Binder mutations against an HTH HARE-type domain-containing protein

The target was the HTH HARE-type domain-containing protein from a Chloroflexota bacterium.

Target sequence: MPIEIVEVDLAEMQRTALINRAKSPQVRAIYEAMFSLQPGEAKAVIAEPGEELSQIRNLVTQCASRASLDLQVVVDRVAGRVLFTQKPSQSGQEKSPVPAKSARSPEEQAALIQRRERIREAALTLGKERPQISAQEVVDYLRDSGDGIDMSRPTTAVSAVMRNMPEFERVDRGRFTYLGS

Starting minibinder: NDPYGEDSPFFEGMAKLTDEMKKSPMSEEEYYRRRNYYLEKYPEIAEVAEDLFAGVYDAKFAQ

The predicted pose of the binder on its target:
Amino acid sequence: MPIEIVEVDLAEMQRTALINRAKSPQVRAIYEAMFSLQPGEAKAVIAEPGEELSQIRNLVTQCASRASLDLQVVVDRVAGRVLFTQKPSQSGQEKSPVPAKSARSPEEQAALIQRRERIREAALTLGKERPQISAQEVVDYLRDSGDGIDMSRPTTAVSAVMRNMPEFERVDRGRFTYLGS
Amino acid sequence: NDPYGEDSPFFEGMAKLTDEMKKSPMSEEEYYRRRNYYLEKYPEIAEVAEDLFAGVYDAKFAQ
Repeated sequence: MPIEIVEVDLAEMQRTALINRAKSPQVRAIYEAMFSLQPGEAKAVIAEPGEELSQIRNLVTQCASRASLDLQVVVDRVAGRVLFTQKPSQSGQEKSPVPAKSARSPEEQAALIQRRERIREAALTLGKERPQISAQEVVDYLRDSGDGIDMSRPTTAVSAVMRNMPEFERVDRGRFTYLGS
Repeated sequence: NDPYGEDSPFFEGMAKLTDEMKKSPMSEEEYYRRRNYYLEKYPEIAEVAEDLFAGVYDAKFAQ
């Protein structure tokens, strides 16, 4: 049989790549359901015993984001499932492909960058003193130094910064080993 | 019981996503498109998400 080369829609190729790279049968099934979703149709992921609906909702939302799909996601606590459907979006609303760097003001963006740097500096200072530190210890250190983190999720922000620092290795949720030099 | 806290499955999923982005070929345009999707979809955690995505940007584009 000779080799046959056919044209393939780019979107079809991208969907196939996502499905092939799915790390679990559950993720693969979610992608397949999303890509087969028809207008006006809703599908559901049923929670297994012991699974939290919030975790499933987050997984469904992450899959939709990776697939570049704009879906409505609803938790059905009575039936123990997460529903998803196409958003009732107006066809006249066209999204520009040109990405914006940030919706924040320059002052807000600068504050975020400075906060990130303060976190890095505090983590390095504590890491040099202790072989293992937690995100909460960094938050407490900054608060006690007068440089507290003014946000709703300070330990999560510290963890996010520290995961990107090569000087640290994450050993548990919110706990890091200083690899130092 | 914060659904977006540091011990949440959501945060762990976001962190794994950004780790995958560091490893994948990606244009700066595609990077901002993916980042902005999450910032717009999840305003409750936008500041935290920006911290995670900053690491991706640094790994791929910063010098």

All structures and outcomes here came from computational predictions, and no affinity was measured.

The first mutant carried Val48Leu in the binder's third helix, where valine packed against the target's Thr156 and Ala157. It ranked worse than the starting design, which remained the template for further mutations. Leucine also reached target Met151 and Arg153, but the binder shifted and its Glu44 and Ile45 lost their hold on Arg153. The longer side chain probably crowded a site that suited valine.

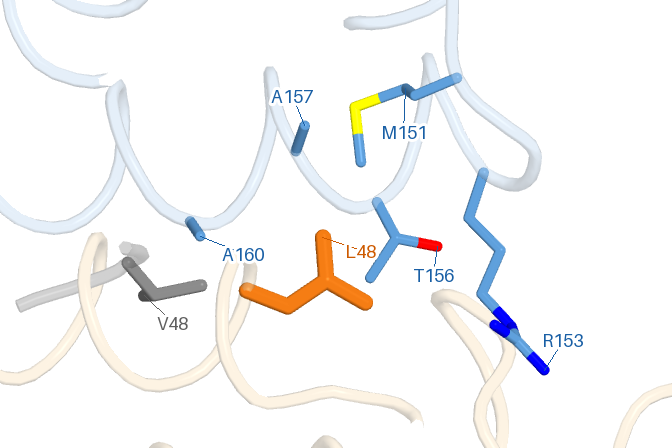
Val48Leu near target Met151, Arg153, Thr156, Ala157 and Ala160, with the old side chain gray, the new one orange and the target's residues blue. Throughout, dashed lines are the polar contacts of just the one model drawn; only those that persist from model to model count as bonds in the text.

Leu17Lys changed a first-helix residue that had no consistent contact with the target. This mutant ranked better and became the template. Lysine made no lasting contact either, so the interface did not explain the gain, though a polar residue may have suited the binder's own surface.

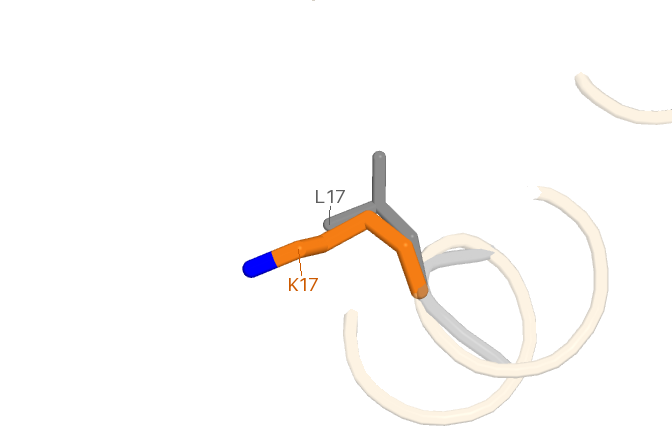
Leu17Lys, with no target residue near enough to draw.

Glu6Tyr and Glu28Leu were made together. In the binder's opening loop, Glu6 lay against target Thr155, Thr156, Ser159 and Gly174, hydrogen-bonding to all but Thr155, while Glu28 in the second helix only grazed target Lys101. The pair was predicted to stabilize the complex and was carried forward. In a shifted pose, Tyr6 gave up the bonds to Ser159 and Gly174, kept the backbone bond to Thr156 and added packing on Arg173. Binder Phe11 gained contact with target Arg163, and Leu28 had no regular partner. The ring's broad surface was a plausible source of the gain, but neither mutation was tested alone.

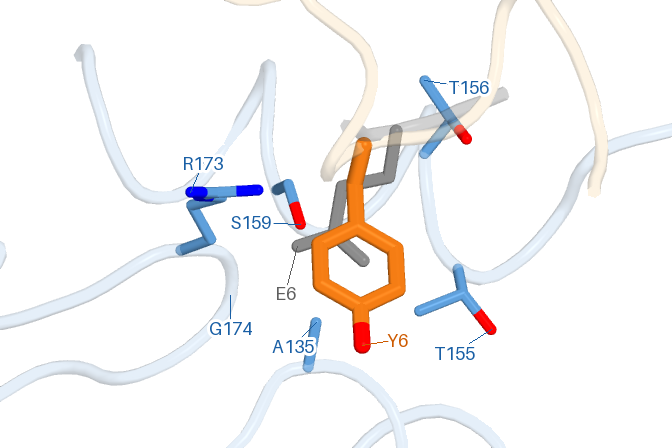
Glu6Tyr among target Thr155, Thr156, Ser159, Arg173 and Gly174.

Gly55Ser added a side chain in the third helix, where glycine just brushed the target's Asn164. The mutant ranked far lower than the template, and no reliable binding pose emerged. The helix may have passed too close to the target there to admit even serine.

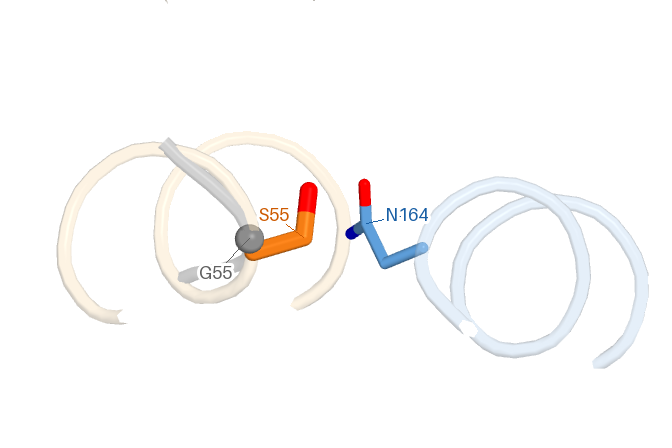
Gly55Ser overlaid on the template's pose beside target Asn164.

Glu44Asp shortened a binder loop residue whose backbone hydrogen-bonded to target Arg153. The ranking was essentially unchanged, and the template kept Glu44. Aspartate preserved the bond despite a shift in pose, as might be expected when the main chain makes the contact and the charge stays the same.

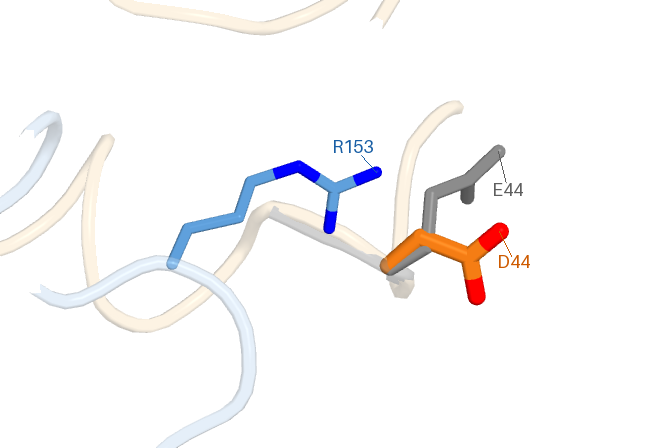
Glu44Asp beside target Arg153.

The next mutant combined Tyr4Leu, at a loop residue resting on target Arg153, with Ala46Val, at a third-helix residue on the fringe of target Arg104. It ranked far worse. Both new residues kept those contacts, but the binder moved, losing its Glu47 salt bridge to target Arg115 and its Glu50 backbone bond to target Arg116. Leucine may have been a poor substitute for a flat ring against arginine, or the branched valine may have disturbed the helix.

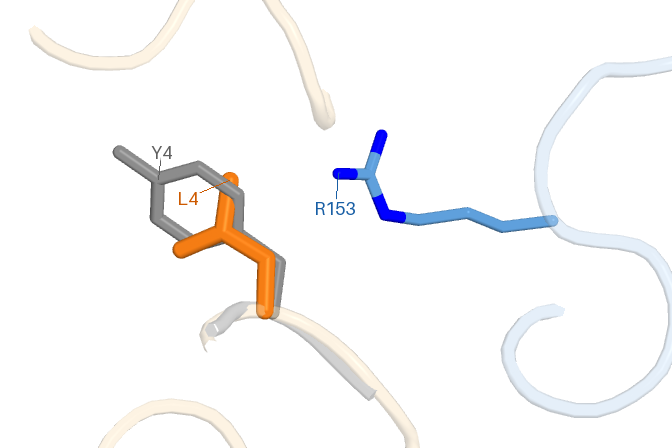
Tyr4Leu beside target Arg153.

Tyr6Pro and Glu44Lys altered two binder loops. Tyr6 had covered target Thr155, Thr156, Arg173 and Gly174, and Glu44 had made the backbone bond to Arg153. Together they were predicted to destabilize the complex. Pro6 packed only on the threonines and lost the backbone bond to Thr156, while Lys44 merely skimmed Ser152 and Arg153. In the altered pose, binder Tyr4 and Asp7 found new hydrogen bonds to Thr156 and Gly174, respectively, but Glu50 lost its bond to target Arg116. Proline's missing amide hydrogen and a positive charge near Arg153 were both possible causes.

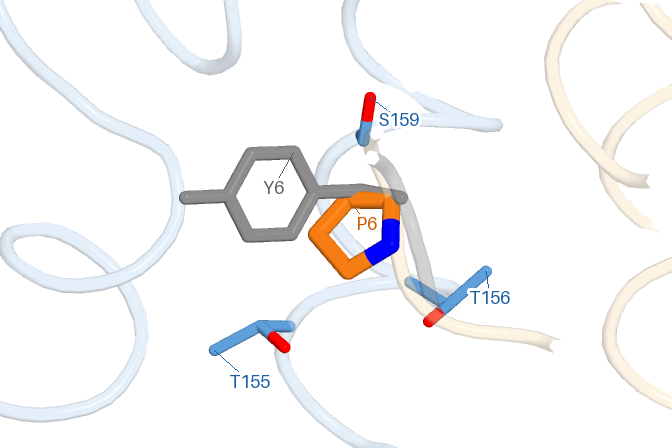
Tyr6Pro near target Thr155, Thr156 and Ser159.

Asp2Trp, Ala15Asn, Glu50Asp and Leu52His came as a set. In the template, Asp2 formed a salt bridge with target Arg153, and Ala15 packed on Arg163. In the third helix, Glu50 paired with target Arg104 and bonded through its backbone to Arg116, while Leu52 sat on Ala160 with a backbone bond to Asn164. This mutant ranked far lower and could not be placed on the target with confidence. Removing one acid, shortening another and making nonpolar contacts polar could each have contributed.

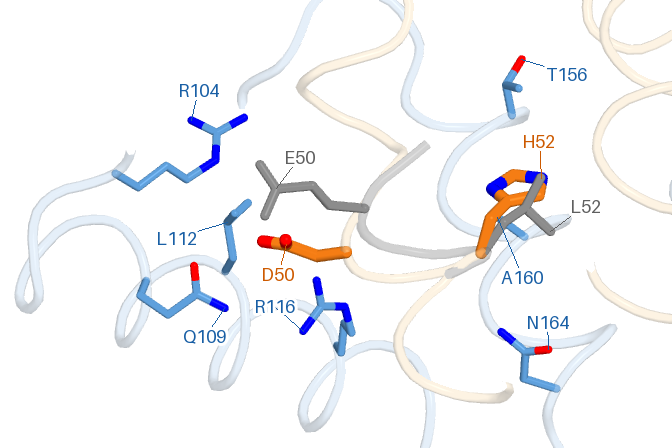
Glu50Asp and Leu52His overlaid on the template's pose near target Arg104, Arg116, Ala160 and Asn164.

Asp2Trp was then paired with Glu29Gln, replacing the acid that bridged to target Arg153 and a second-helix residue with no persistent contact. The prediction was a large destabilization of the complex, with no dependable pose. Since only Asp2 had a steady partner, losing its charge or adding tryptophan's bulk was the likelier cause.

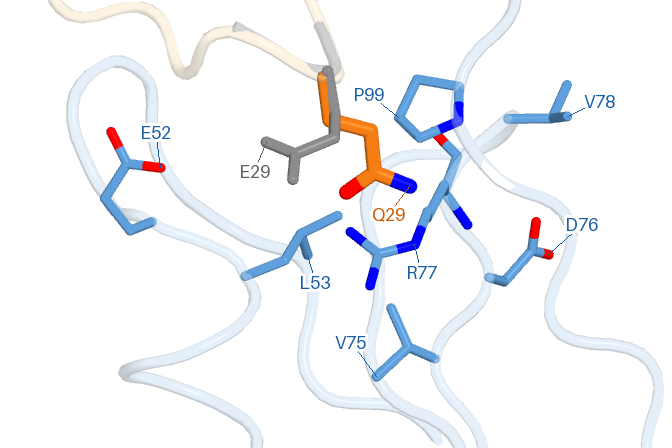
Glu29Gln overlaid on the template's pose near target Glu52, Leu53, Val75, Asp76, Arg77, Val78 and Pro99.

Another mutant carried Lys16Arg, Ser24Asn, Arg33Ser and Glu47Arg. Binder Lys16 had only brushed target Arg163, and Ser24 and Arg33 had no stable contacts, whereas Glu47 packed on target Leu112 and formed a salt bridge with Arg115. It ranked worse. Arg47 still touched Leu112 and reached Met151, but placed a positive charge next to Arg115, and the other new residues made no lasting contact. The pose changed, and binder Glu50 lost its backbone bond to target Arg116. Charge repulsion was the most apparent explanation, though it was not isolated.

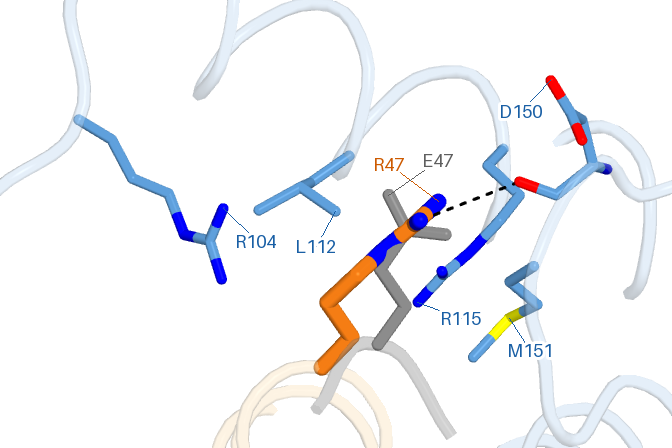
Glu47Arg near target Arg104, Leu112, Arg115, Asp150 and Met151.

Asp7Leu and Phe11His changed the opening loop and first helix. Asp7 had lain against target Arg173 and bonded to it through the backbone, while Phe11 spanned Thr156, Ser159, Ala160 and Arg163. The mutant ranked far below the template and yielded no trustworthy pose. The smaller, more polar histidine may have covered that patch poorly, and leucine removed a negative charge beside an arginine.

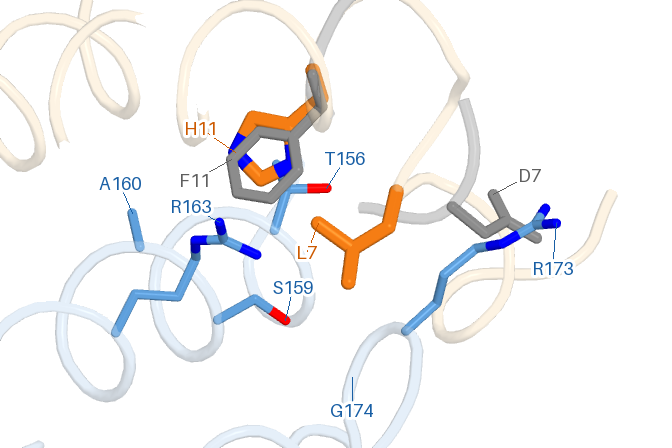
Phe11His and Asp7Leu overlaid on the template's pose near target Thr156, Ser159, Ala160, Arg163, Arg173 and Gly174.

Asp2Tyr and Ala15Asp replaced the binder's salt-bridge partner for target Arg153 and the small residue packed on target Arg163. They were predicted to destabilize the complex greatly, and the pose was left uncertain. An acid near Arg163 might have seemed complementary, but there may have been room only for alanine. Alternatively, an aromatic residue at position 2 may again have been responsible.

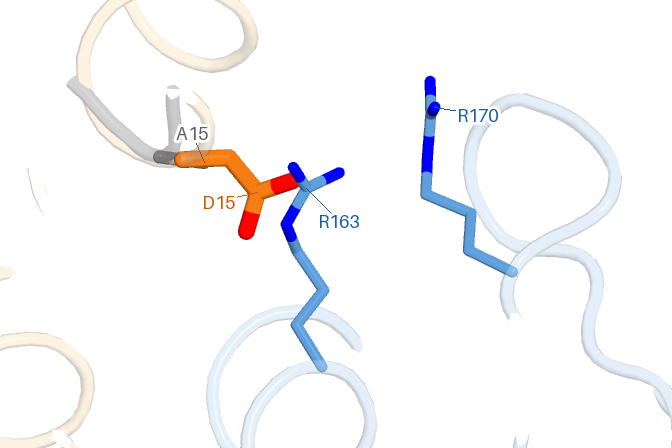
Ala15Asp overlaid on the template's pose near target Arg163 and Arg170.

Glu29Asp, Glu30Arg and Glu40Lys in the second helix were combined with Ala49Leu in the third. None of the original residues touched the target consistently. The mutant ranked higher and became the new template. Arg30 formed a salt bridge with target Asp70, despite lying near Lys87, and Asp29 lightly touched target Lys95, Pro97, Val98 and Pro99. Lys40 and Leu49 had no regular partners. As the pose shifted, binder Pro25 settled on target Thr61 and Val73, and the backbone of binder Met26 bonded to Ser65. The binder's Glu12 salt bridge to Arg163 and Glu50 backbone bond to Arg116 were lost. Engaging the patch around Asp70 probably outweighed those losses, although no single mutation could be credited.

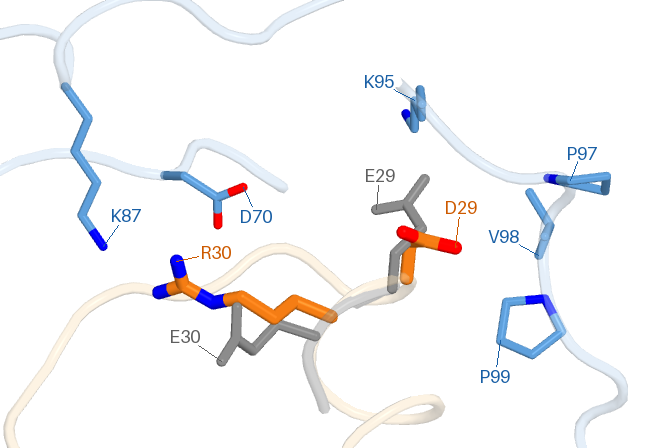
Glu29Asp and Glu30Arg near target Asp70, Lys87, Lys95, Pro97, Val98 and Pro99.

Asp19Trp replaced a first-helix residue that, in this template, formed a salt bridge with target Arg163. The result ranked lower. Tryptophan found no steady contact, and although binder Glu12 took over the pairing with Arg163, binder Pro25 lost target Val73 and binder Ser27 lost Ser68 and Asp70. The Asp19 bridge may have helped position the neighboring loop.

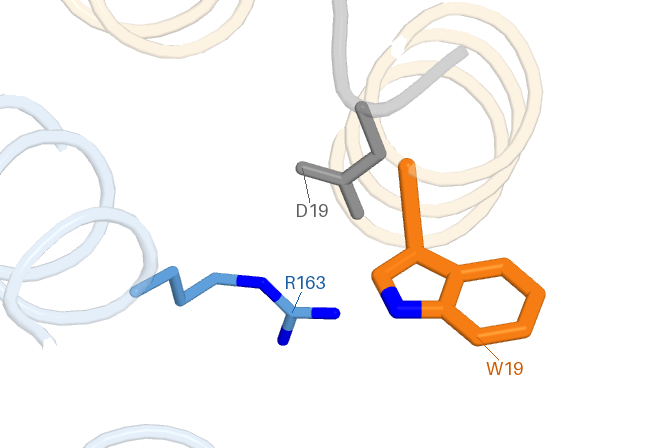
Asp19Trp beside target Arg163.

Ala15Pro and Glu47Trp changed the binder residue packed on target Arg163 and the one that contacted Leu112 and bridged to Arg115. This combination ranked far worse, with no credible pose. Proline could have distorted the first helix, while tryptophan added bulk and removed the charge facing Arg115.

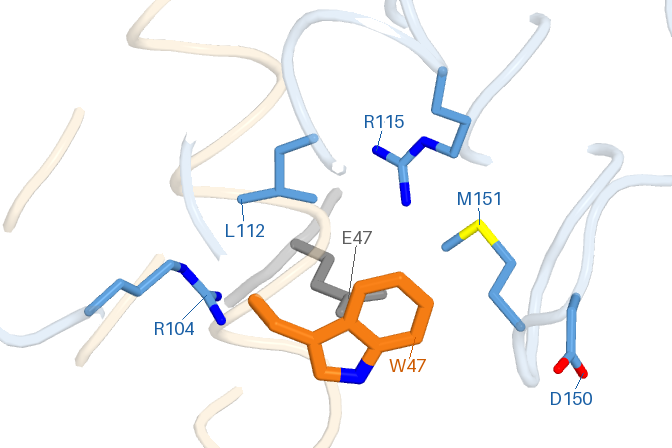
Glu47Trp overlaid on the template's pose near target Arg104, Leu112, Arg115, Asp150 and Met151.

Lys60Asp reversed a charge near the end of the third helix. The lysine had packed on and hydrogen-bonded to target Ser65, and its backbone bonded to that of Arg66. A large destabilization of the complex was predicted. Asp60 only grazed the target's Lys23, and in the shifted pose binder Pro25 and Met26 lost their contacts with target Thr61, Val73 and Ser65. The long lysine probably helped hold this patch in a way that a short acid could not.

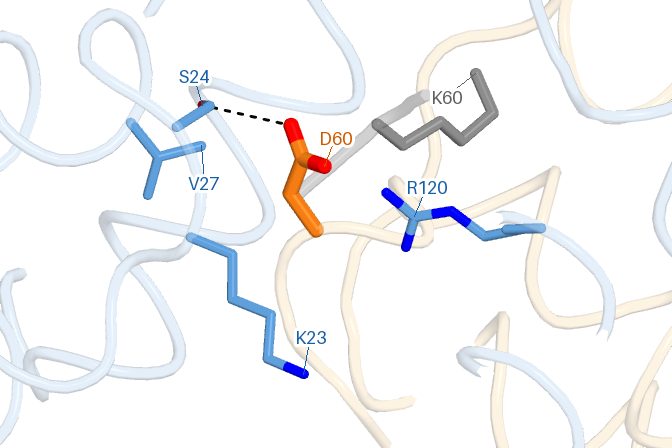
Lys60Asp near target Lys23, Ser24, Val27 and Arg120.

Lys23His and Arg33Ile were made together. Binder Lys23, in the first helix, lightly touched target Arg57 and Thr61, while Arg33, in the second, packed on Ser96 and Pro99 and hydrogen-bonded to the Ser96 backbone. The mutant ranked worse than the template. His23 made no lasting contact and Ile33 kept only Pro99. The binder moved, and its Pro25 and Met26 again came away from the target. Isoleucine's inability to make a side-chain hydrogen bond was a plausible cause, though His23 may have shared the blame.

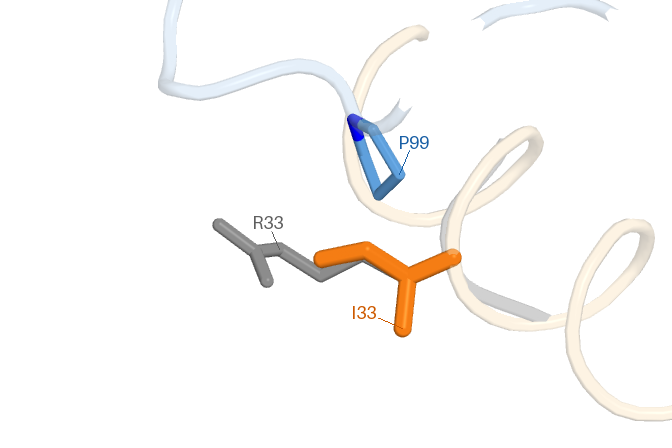
Arg33Ile beside target Pro99.

Glu12Arg reversed the charge of a first-helix residue that formed a salt bridge with target Arg170. It ranked lower. The bridge disappeared and Arg12 sat close to target Arg173, to which binder Asp7 now made a salt bridge in place of its backbone bond. A positive charge probably fitted poorly among these arginines.

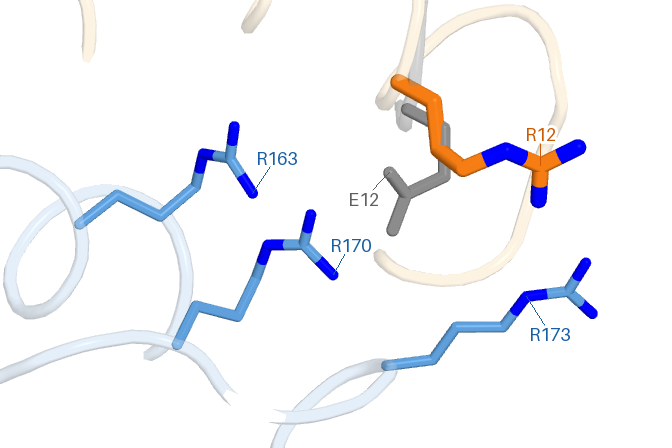
Glu12Arg near target Arg163, Arg170 and Arg173.

The best design was thus the template carrying Glu6Tyr, Leu17Lys, Glu28Leu, Glu29Asp, Glu30Arg, Glu40Lys and Ala49Leu. It ranked far better than the starting design, and its interface was predicted with confidence.

Final sequence: NDPYGYDSPFFEGMAKKTDEMKKSPMSLDRYYRRRNYYLKKYPEIAEVLEDLFAGVYDAKFAQ

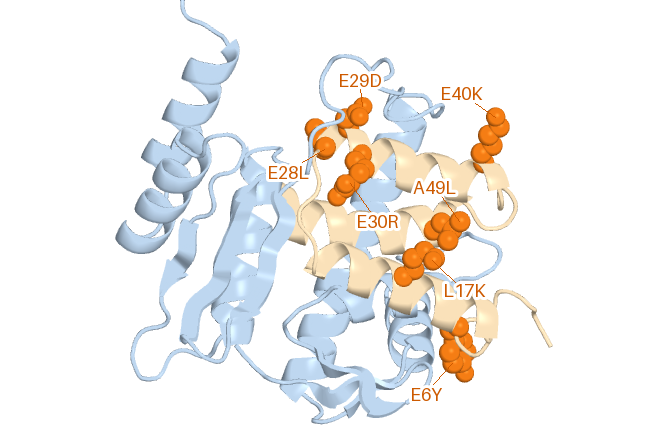
The final complex, with the target pale blue, the binder pale orange and side chains that differ from the start shown as orange spheres.

Overall, the predictions favored acidic binder residues facing the target's arginines: Asp2 at Arg153, Glu12 at Arg170, Asp19 at Arg163, Glu47 at Arg115 and Glu50 at Arg104. Single mutations supported this for Glu12 and Asp19, while the others were changed only in combination. Binder Asp51, which paired with Arg115 and Arg116, was never varied.

Around target Arg153 to Asn164, the predictions favored close packing, with aromatic rings at binder positions 4, 6 and 11, leucine at 52, and small residues at Ala15, Val48 and Gly55. The evidence for a size limit was most direct at 48 and 55. Position 44, which bonded through its backbone, accepted either acid.

Around target Thr61 to Val73, the favored arrangement used the binder's Pro25 to Ser27 loop, Arg30 opposite Asp70, and Lys60 at Ser65, with binder Arg33 reaching target Ser96 nearby. The predictions argued against positive charges at binder positions 12 and 47, large aromatics in place of salt-bridging acids, extra bulk at the close-packed sites, and an acid at position 60.